Reading a nanobody's interface with a DUF2283 protein

The surface this nanobody covers on the DUF2283 domain-containing protein is made of strands and their adjoining loops, and it mixes acidic, basic and hydrophobic side chains.

Target sequence: MEISLDLEADALYIKFQAGKFASNKRIDDDTIIDLDAKGRLLGIEILNVTKKVPAKDLSGVSVKLPLRARS

Starting nanobody: QVQLQESGGGLEQPGGSLRLSCATSGVIYIILYSGWYRQAPGKQRELVATFFNDGSTKYADFVEGRFTISRDNAKNTVYLQMNGLRPEDTAVYYCHAAIVDGNGGSRYHYWGQGTQVTVSS

A model of the two together, with the target as the first chain:
């Protein structure tokens, strides 16, 4: 999984997996999902991302797993 | 090797009109959306208008109905018709696009080098 941020465009892209693009869906004004030919999720683009998340909170990404749930 | 090239900027009087063009070249699978941003000296780049591949459009509030974004079906070219120009519209205008390149695998953001629009006071 790869996350990219274009601060000049104010856009965040989450790439979940590699694959050949087939279609996209605009879920709302600022949210677009990319799909392959079998409907598998390739990625999500979020526009106007600094209007939704404070810019200071975009300086890093944390992926938290529920490790205590396994033990 | 995808490139965006702007043209059509220049000097205009208040109330005047300009039409910006952005031609897209290179090996392209699909243009997902394209549009225009602007940047005045000392300010951050800001969205002006977007044309999405479903045919819908989005405009910044400051446009106030004065600008129209459109796309030429034959040439992968997006236009910004700018009417009712004001001195505060003075900026470098950048073309931007989200494009899946010719391999069909990844989307990327592409930017032109910018075209100057100057509206005299």
């Amino acid at each position: 999984m790869e996350i990219s941020l274009d601060l000049e465009a104010d856009a965040l892209y989450i790439k979940f997996q590699a694959g050949k693009f087939a279609s996209n869906k605009r879920i709302d004004d600022d949210t677009i999902i990319d799909l392959d030919a079998k409907g598998r999720l390739l990625g999500i683009e979020i526009l106007n991302v600094t209007k939704k998340v404070p810019a200071k909170d975009l300086s890093g990404v944390s992926v938290k797993l529920p490790l205590r749930a396994r033990s | 090797q995808v490139q965006l090239q702007e043209s059509g900027g220049g000097l205009e009087q208040p109330g005047g009109s300009l039409r910006l063009s952005c031609a897209t070249s290179g090996v392209i699978y699909i243009i997902l959306y394209s549009g225009w941003y602007r940047q005045a000296p000392g300010k951050q780049r800001e969205l002006v208008a977007t044309f999405f591949n479903d045919g819908s459009t989005k405009y910044a509030d400051f446009v106030e109905g004065r600008f129209t974004i459109s796309r030429d079906n034959a040439k992968n070219t997006v236009y910004l018709q700018m009417n009712g120009l004001r001195p505060e519209d003075t900026a470098v205008y950048y073309c931007h696009a989200a494009i899946v390149d010719g391999n069909g695998g990844s989307r990327y953001h592409y930017w032109g080098q910018g075209t100057q629009v100057t509206v005299s006071s």

Residues are numbered sequentially along each chain, without an antibody numbering scheme. All structures and effects of sequence changes here are computed, not measured. Every change is in the binder, and each mutant is built from, and compared with, the best design so far.

Problem. What do F52I in CDR2 and G105P and R107F in CDR3 do to the starting design?

Solution. They give a predicted loss, with no reliable pose. Binder F52 had packed on target R26, I32 and L47, while binder R107 lay against target Y13 and formed salt bridges with D34 and E45. Phenylalanine cannot pair with those acids, which may be part of the cost.

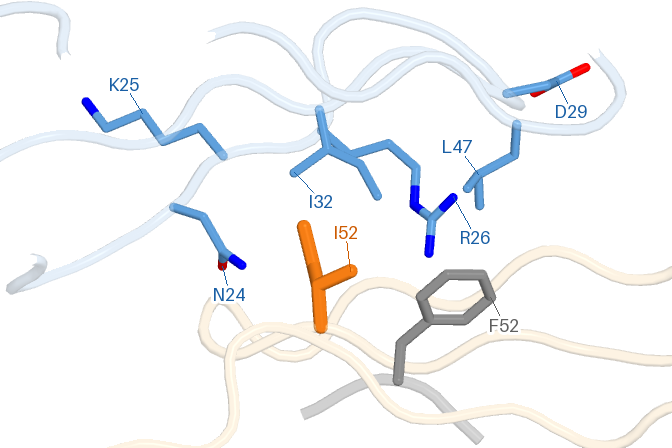
F52I near target R26, I32 and L47, with the old side chain gray, the new one orange and target residues blue. Only one of the repeated predictions is pictured each time, with dashes for its possible hydrogen bonds; the text counts only contacts that most of the models share.

Problem. How does a mutant with I30T, N53E and R107P fare?

Solution. Predicted affinity is lower. Binder T30 in CDR1 still rests on target F21, and binder E53 only grazes the surface. Proline at 107 keeps the contact with target Y13 but gives up the salt bridges, the likeliest source of the loss.

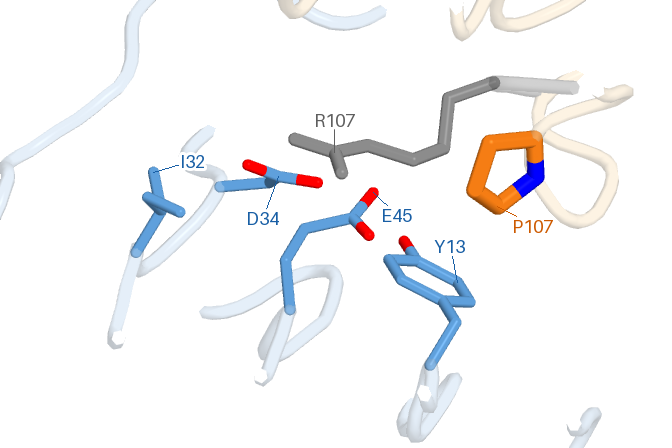
R107P beside target Y13, D34 and E45.

Problem. What follows from I30D, V100S and G104D?

Solution. The prediction is essentially unchanged, so the starting design stays. Binder D104 trades a backbone hydrogen bond with target F21 for a backbone hydrogen bond and salt bridge with target K15. Binder D30 still meets F21, but the smaller S100 hardly reaches it, so gains and losses may cancel.

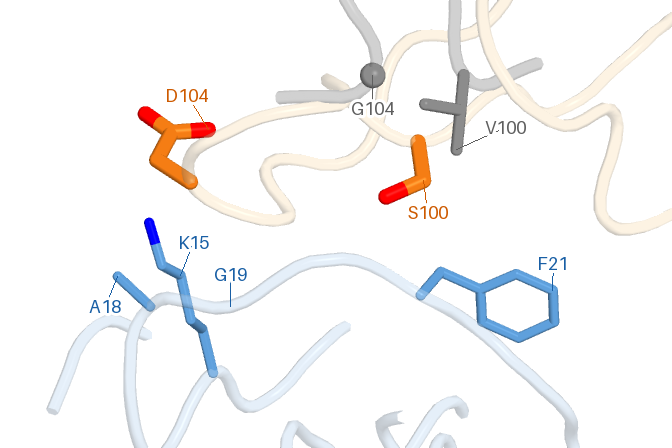
G104D and V100S near target K15, G19 and F21, with the old binder laid onto the new pose.

Problem. What happens when N53P and D54W in CDR2 join R107S?

Solution. The predicted loss is large, and the binder cannot be placed with confidence. The old CDR2 residues only brushed target N24 and R26. Serine is too short and lacks the charge to replace the arginine at target D34 and E45, though proline and tryptophan could also disturb CDR2.

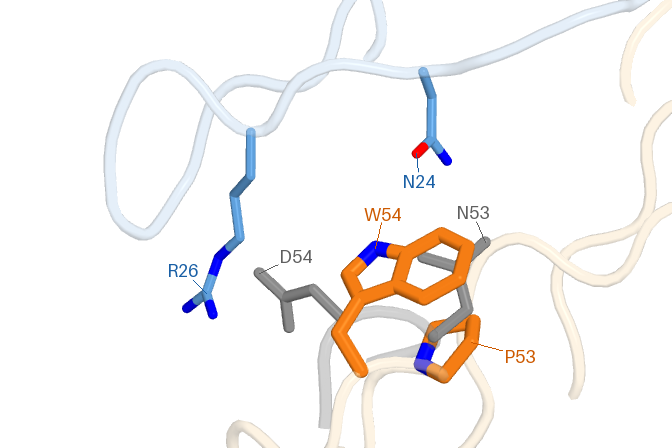
D54W and N53P near target N24 and R26, with the mutant laid onto the earlier design's pose.

Problem. Consider L32N and Y33S in CDR1, with G105D. What is their effect?

Solution. It is computed to be strongly unfavorable, and no dependable pose emerges. Binder L32 had packed on target F21, and binder Y33 on target I32 and E45, with a hydrogen bond to the latter. Small polar replacements would probably leave this partly hydrophobic patch poorly covered.

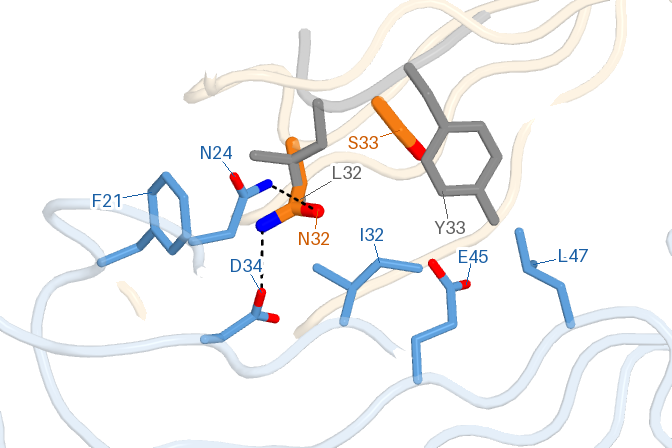
L32N and Y33S near target F21, I32 and E45.

Problem. Where do Y29I, R107E and H109Y lead?

Solution. Predicted affinity is much lower, and the pose is uncertain. Binder Y29 had touched target F21, and binder H109 had hydrogen-bonded to target D6 and E45. Glutamate at 107 would bring a negative charge to target D34 and E45, so repulsion is a plausible contributor.

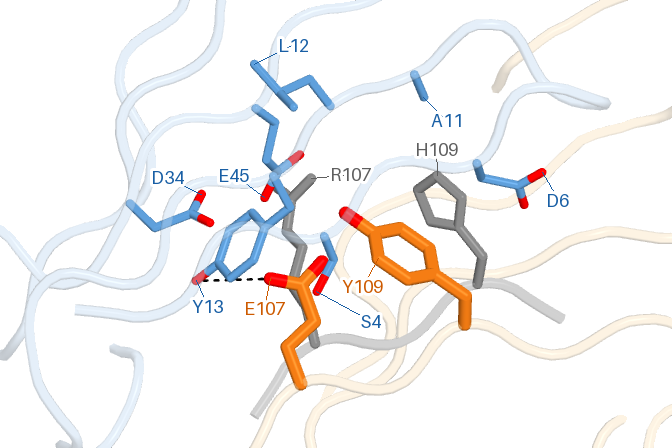
H109Y and R107E near target D6, Y13, D34 and E45.

Problem. How does the interface respond to I30Y, V100L and R107Y?

Solution. The predicted effect is strongly negative, with no trustworthy pose. Binder I30 and V100 both packed on target F21, and larger residues might crowd it. Tyrosine at 107 can donate a hydrogen bond but cannot balance the target's acidic charges.

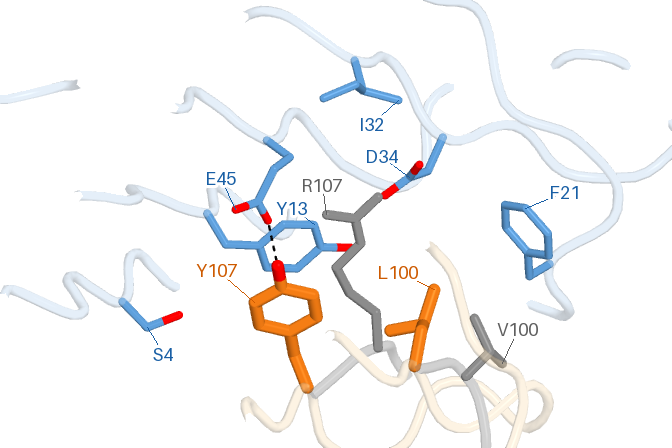
R107Y and V100L near target Y13, F21, D34 and E45.

Problem. What comes of L32S, Y33L and S106P?

Solution. A large loss is predicted, and the placement is unresolved. Serine offers target F21 less surface than leucine did, and leucine at 33 cannot hydrogen-bond to target E45. Binder S106 scarcely reached target K15, but proline could reshape CDR3. Any of these may matter.

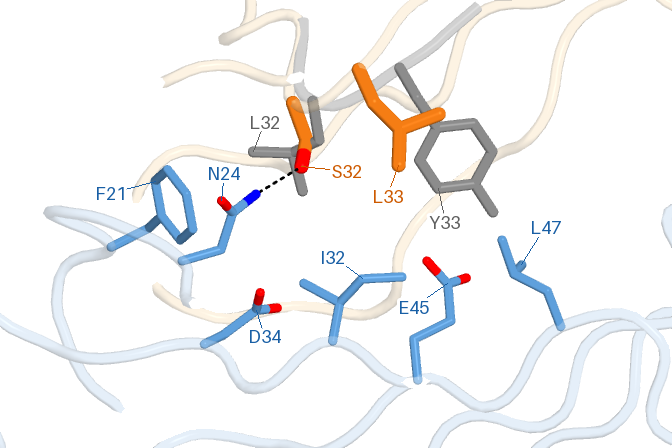
Y33L and L32S near target F21, I32 and E45.

Problem. What do Y33R, V100T and S106D bring?

Solution. They bring a predicted gain, and this mutant becomes the best design so far. Binder R33 forms a salt bridge with target E45, where tyrosine made a hydrogen bond, and packs on target L47. Binder D106 pairs with target K15, despite lying near the like-charged target E2. Threonine, similar in shape to valine, keeps position 100 on target F21.

The CDR3 backbone also switches partners: binder G102 now hydrogen-bonds to target F21, and binder G104 to target K15. Better charge matching is a reasonable explanation for the gain, although no single change can take the credit.

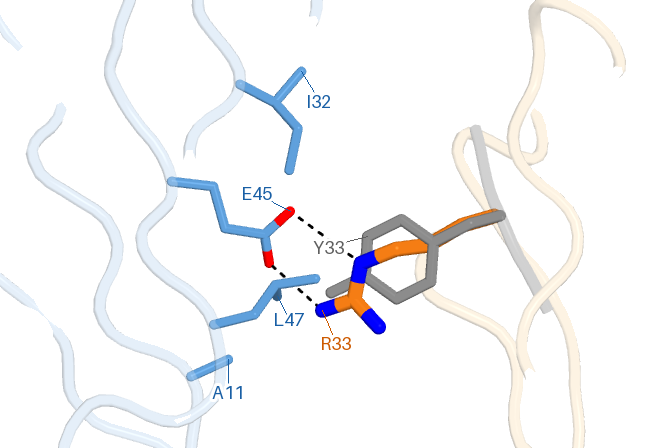
Y33R beside target I32, E45 and L47.

Problem. On this new background, what do S34T, I99M and G104T do?

Solution. Predicted affinity is higher, and all three are carried forward. Binder positions 34 and 99 have no steady target contact before or after, and T104 keeps the backbone hydrogen bond to target K15. Binder H96 regains a contact with target A9 that the previous step had lost. The contacts do little to explain this gain.

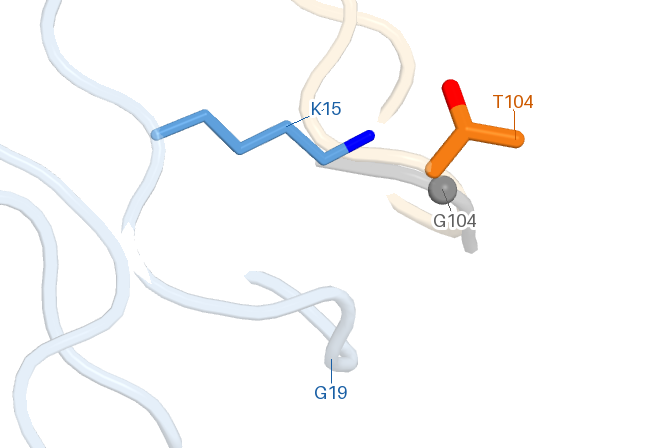
G104T near target K15 and G19.

Problem. What is the result of I28T, Y29L and N103D?

Solution. The predicted effect is about neutral, and the changes are not kept. Binder positions 28 and 29 have no lasting contact in this design. Binder D103 adds a salt bridge with target K20, which asparagine only skimmed. Such a pair may earn little if water competes for both charges.

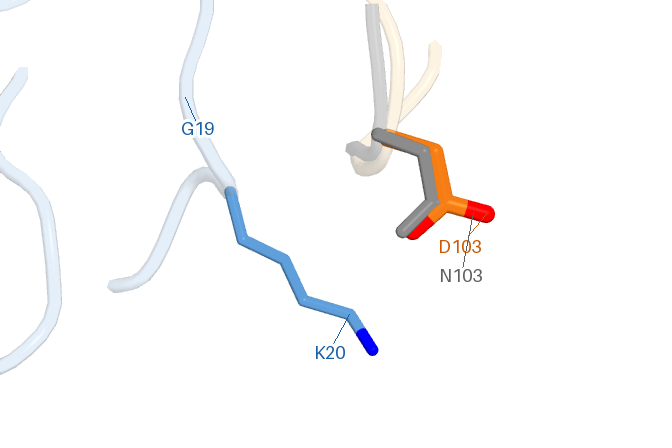
N103D near target G19 and K20.

Problem. How do L32F, F52E and G102A work together?

Solution. The combination is computed to be highly unfavorable. Binder F32 spreads over target F21, N24 and I32, and A102 keeps its backbone bond. Binder E52 forms a salt bridge with target R26 but abandons target I32 and L47. Hydrogen bonds from binder S56 and T57 to R26, and from framework Y37 to target A9, disappear. The new charge pair seems a poor exchange, though the bulkier F32 may also shift the fit.

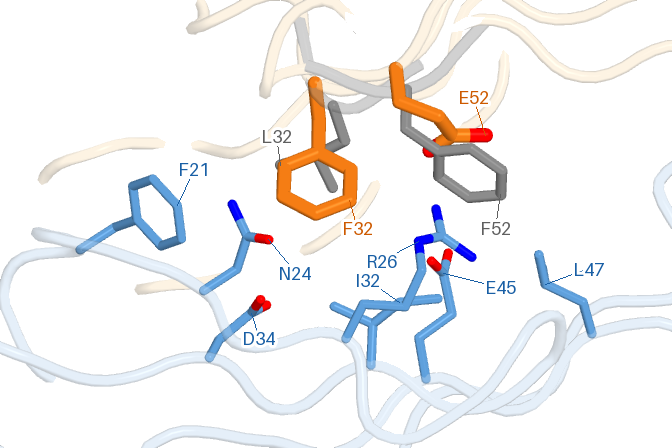
L32F and F52E near target F21, R26, I32 and L47.

Problem. What if R33Y and T100V restore two original residues, alongside M99E?

Solution. Predicted affinity is lower. Binder Y33 returns to target I32 and hydrogen-bonds to target E45, but the salt bridge is gone. Binder V100 still packs on target F21, and E99 makes no steady contact. This suggests that arginine suits position 33, without isolating it.

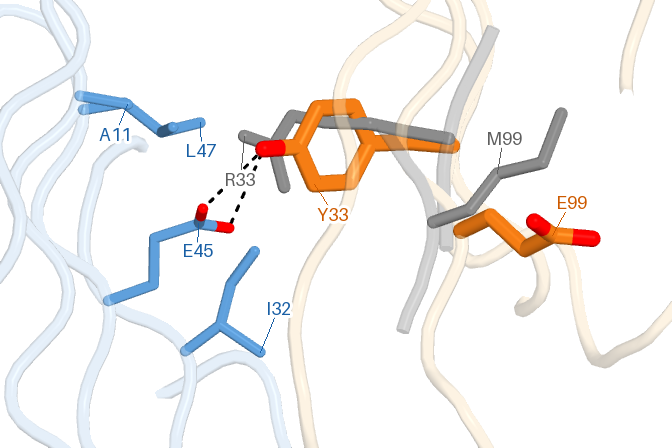
R33Y and M99E, with target I32, E45 and L47 drawn.

Problem. What do T104I, D106N and R107Y do in CDR3?

Solution. They produce a large predicted loss. Binder I104 keeps its backbone bond to target K15. Binder N106 reduces the K15 salt bridge to a hydrogen bond, and Y107 does the same at target E45 while losing target D34. Packing on target Y13 survives, which points to the missing charges as the cause.

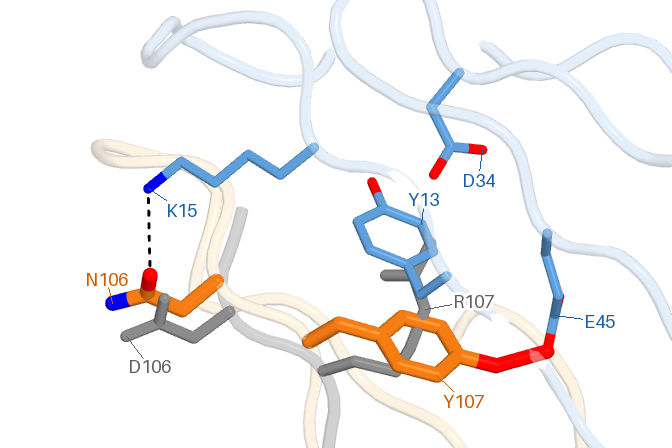
R107Y and D106N near target Y13, K15, D34 and E45.

Problem. How does the design take N53V, K58R and G102D?

Solution. Predicted affinity hardly moves, so the best design so far stands. Binder R58 keeps lysine's salt bridge with target D30 and adds packing on target D29, while V53 reaches target F21. Binder D102 leans on target K20 but loses the backbone bond to F21, perhaps offsetting those additions.

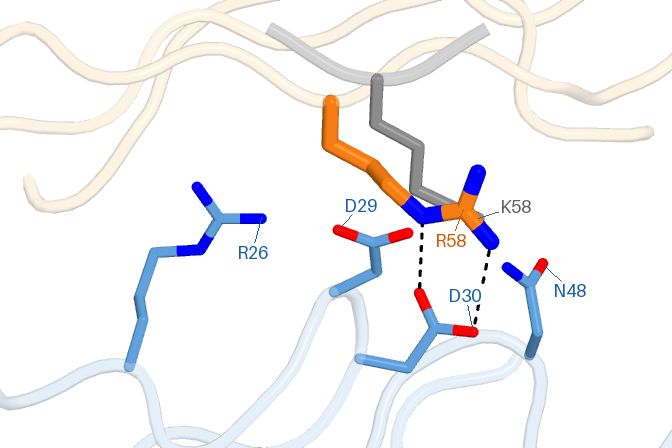
K58R near target R26, D29 and D30.

Problem. What happens with L32N, R33M and D106Y?

Solution. The predicted effect is sharply negative. Binder N32 makes only glancing contact with target F21. Binder M33 still packs on target L47 but has no charge for target E45, and Y106 drops the salt bridge with target K15. Packing and charge pairing weaken together, and their shares cannot be separated.

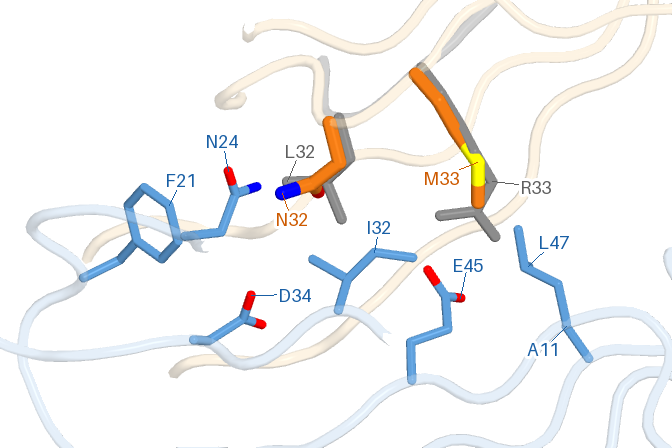
R33M and L32N near target F21, E45 and L47.

Problem. What is the effect of F52Y, K58R and T104L?

Solution. A loss is predicted. Binder Y52 holds on to target R26 and I32 but loses L47, L104 keeps its backbone bond, and R58 adds contacts with target D29. Since K58R also appeared in a neutral mutant, suspicion falls more on tyrosine's added hydroxyl or on the leucine.

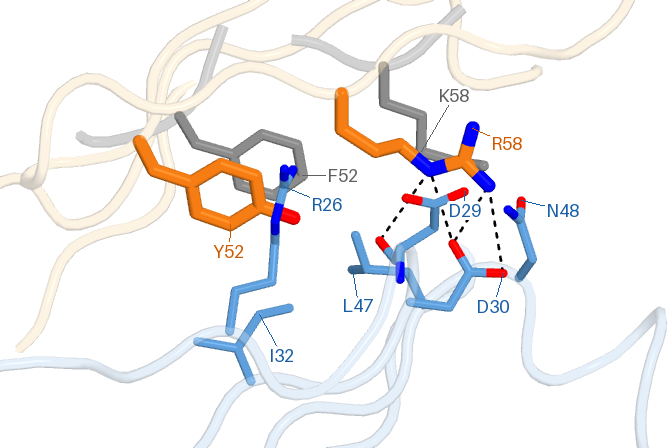
F52Y and K58R near target R26, D29, D30, I32 and L47.

Problem. How do H96Y, T100I and G105F fare?

Solution. Predicted affinity is far lower. Binder Y96 and I100 keep their contacts with target A9 and F21. Binder F105 presses on target Y13, K15, F21, D34 and L42, where glycine made little contact, and binder T104 loses its backbone bond to K15. The ring may be displacing the loop, so more contact need not mean a better fit.

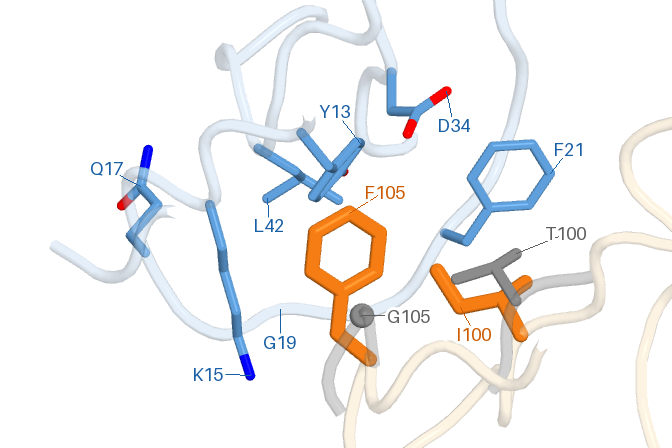
G105F and T100I near target Y13, K15, F21, D34 and L42.

The best design overall carries Y33R, S34T, I99M, V100T, G104T and S106D. Its predicted gain over the start is large, and its modelled interface is moderately confident.

Final nanobody: QVQLQESGGGLEQPGGSLRLSCATSGVIYIILRTGWYRQAPGKQRELVATFFNDGSTKYADFVEGRFTISRDNAKNTVYLQMNGLRPEDTAVYYCHAAMTDGNTGDRYHYWGQGTQVTVSS

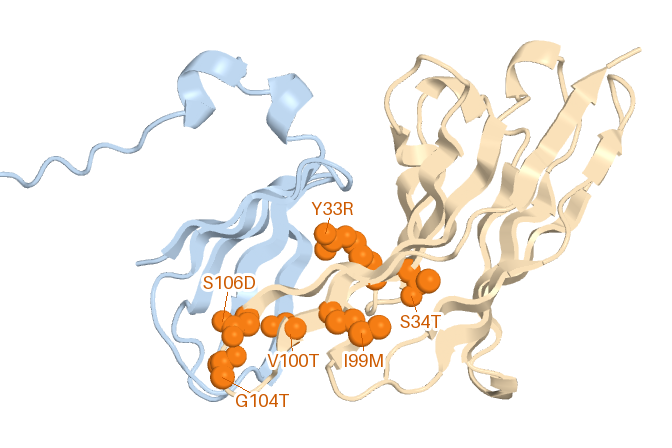
The whole final complex, with the target pale blue, the binder pale orange and the side chains that differ from the start as orange spheres.

For this target, the predictions favor matched charges beside close hydrophobic packing, with the caution that changes were always tested in groups. Target D34 and E45 call for arginine at binder 107, since every mutant replacing it shows a predicted loss, and arginine at binder 33 also pairs with E45. Target K15 suits an acid at binder 106, and target D30 a basic residue at binder 58. Binder framework residues Y37, R45 and W111 cover target E8 and A9 throughout the retained designs.

Phenylalanine at binder 52 is favored against target R26, I32 and L47. Target F21 is served by leucine at binder 32, with I30 and a compact threonine at 100 alongside. The predictions also favor glycine at binder 105 and a CDR3 backbone that can hydrogen-bond to target F21 and K15. They argue against neutralizing the paired charges, making position 32 small and polar, adding bulk at 105, or trading hydrophobic packing for an extra salt bridge.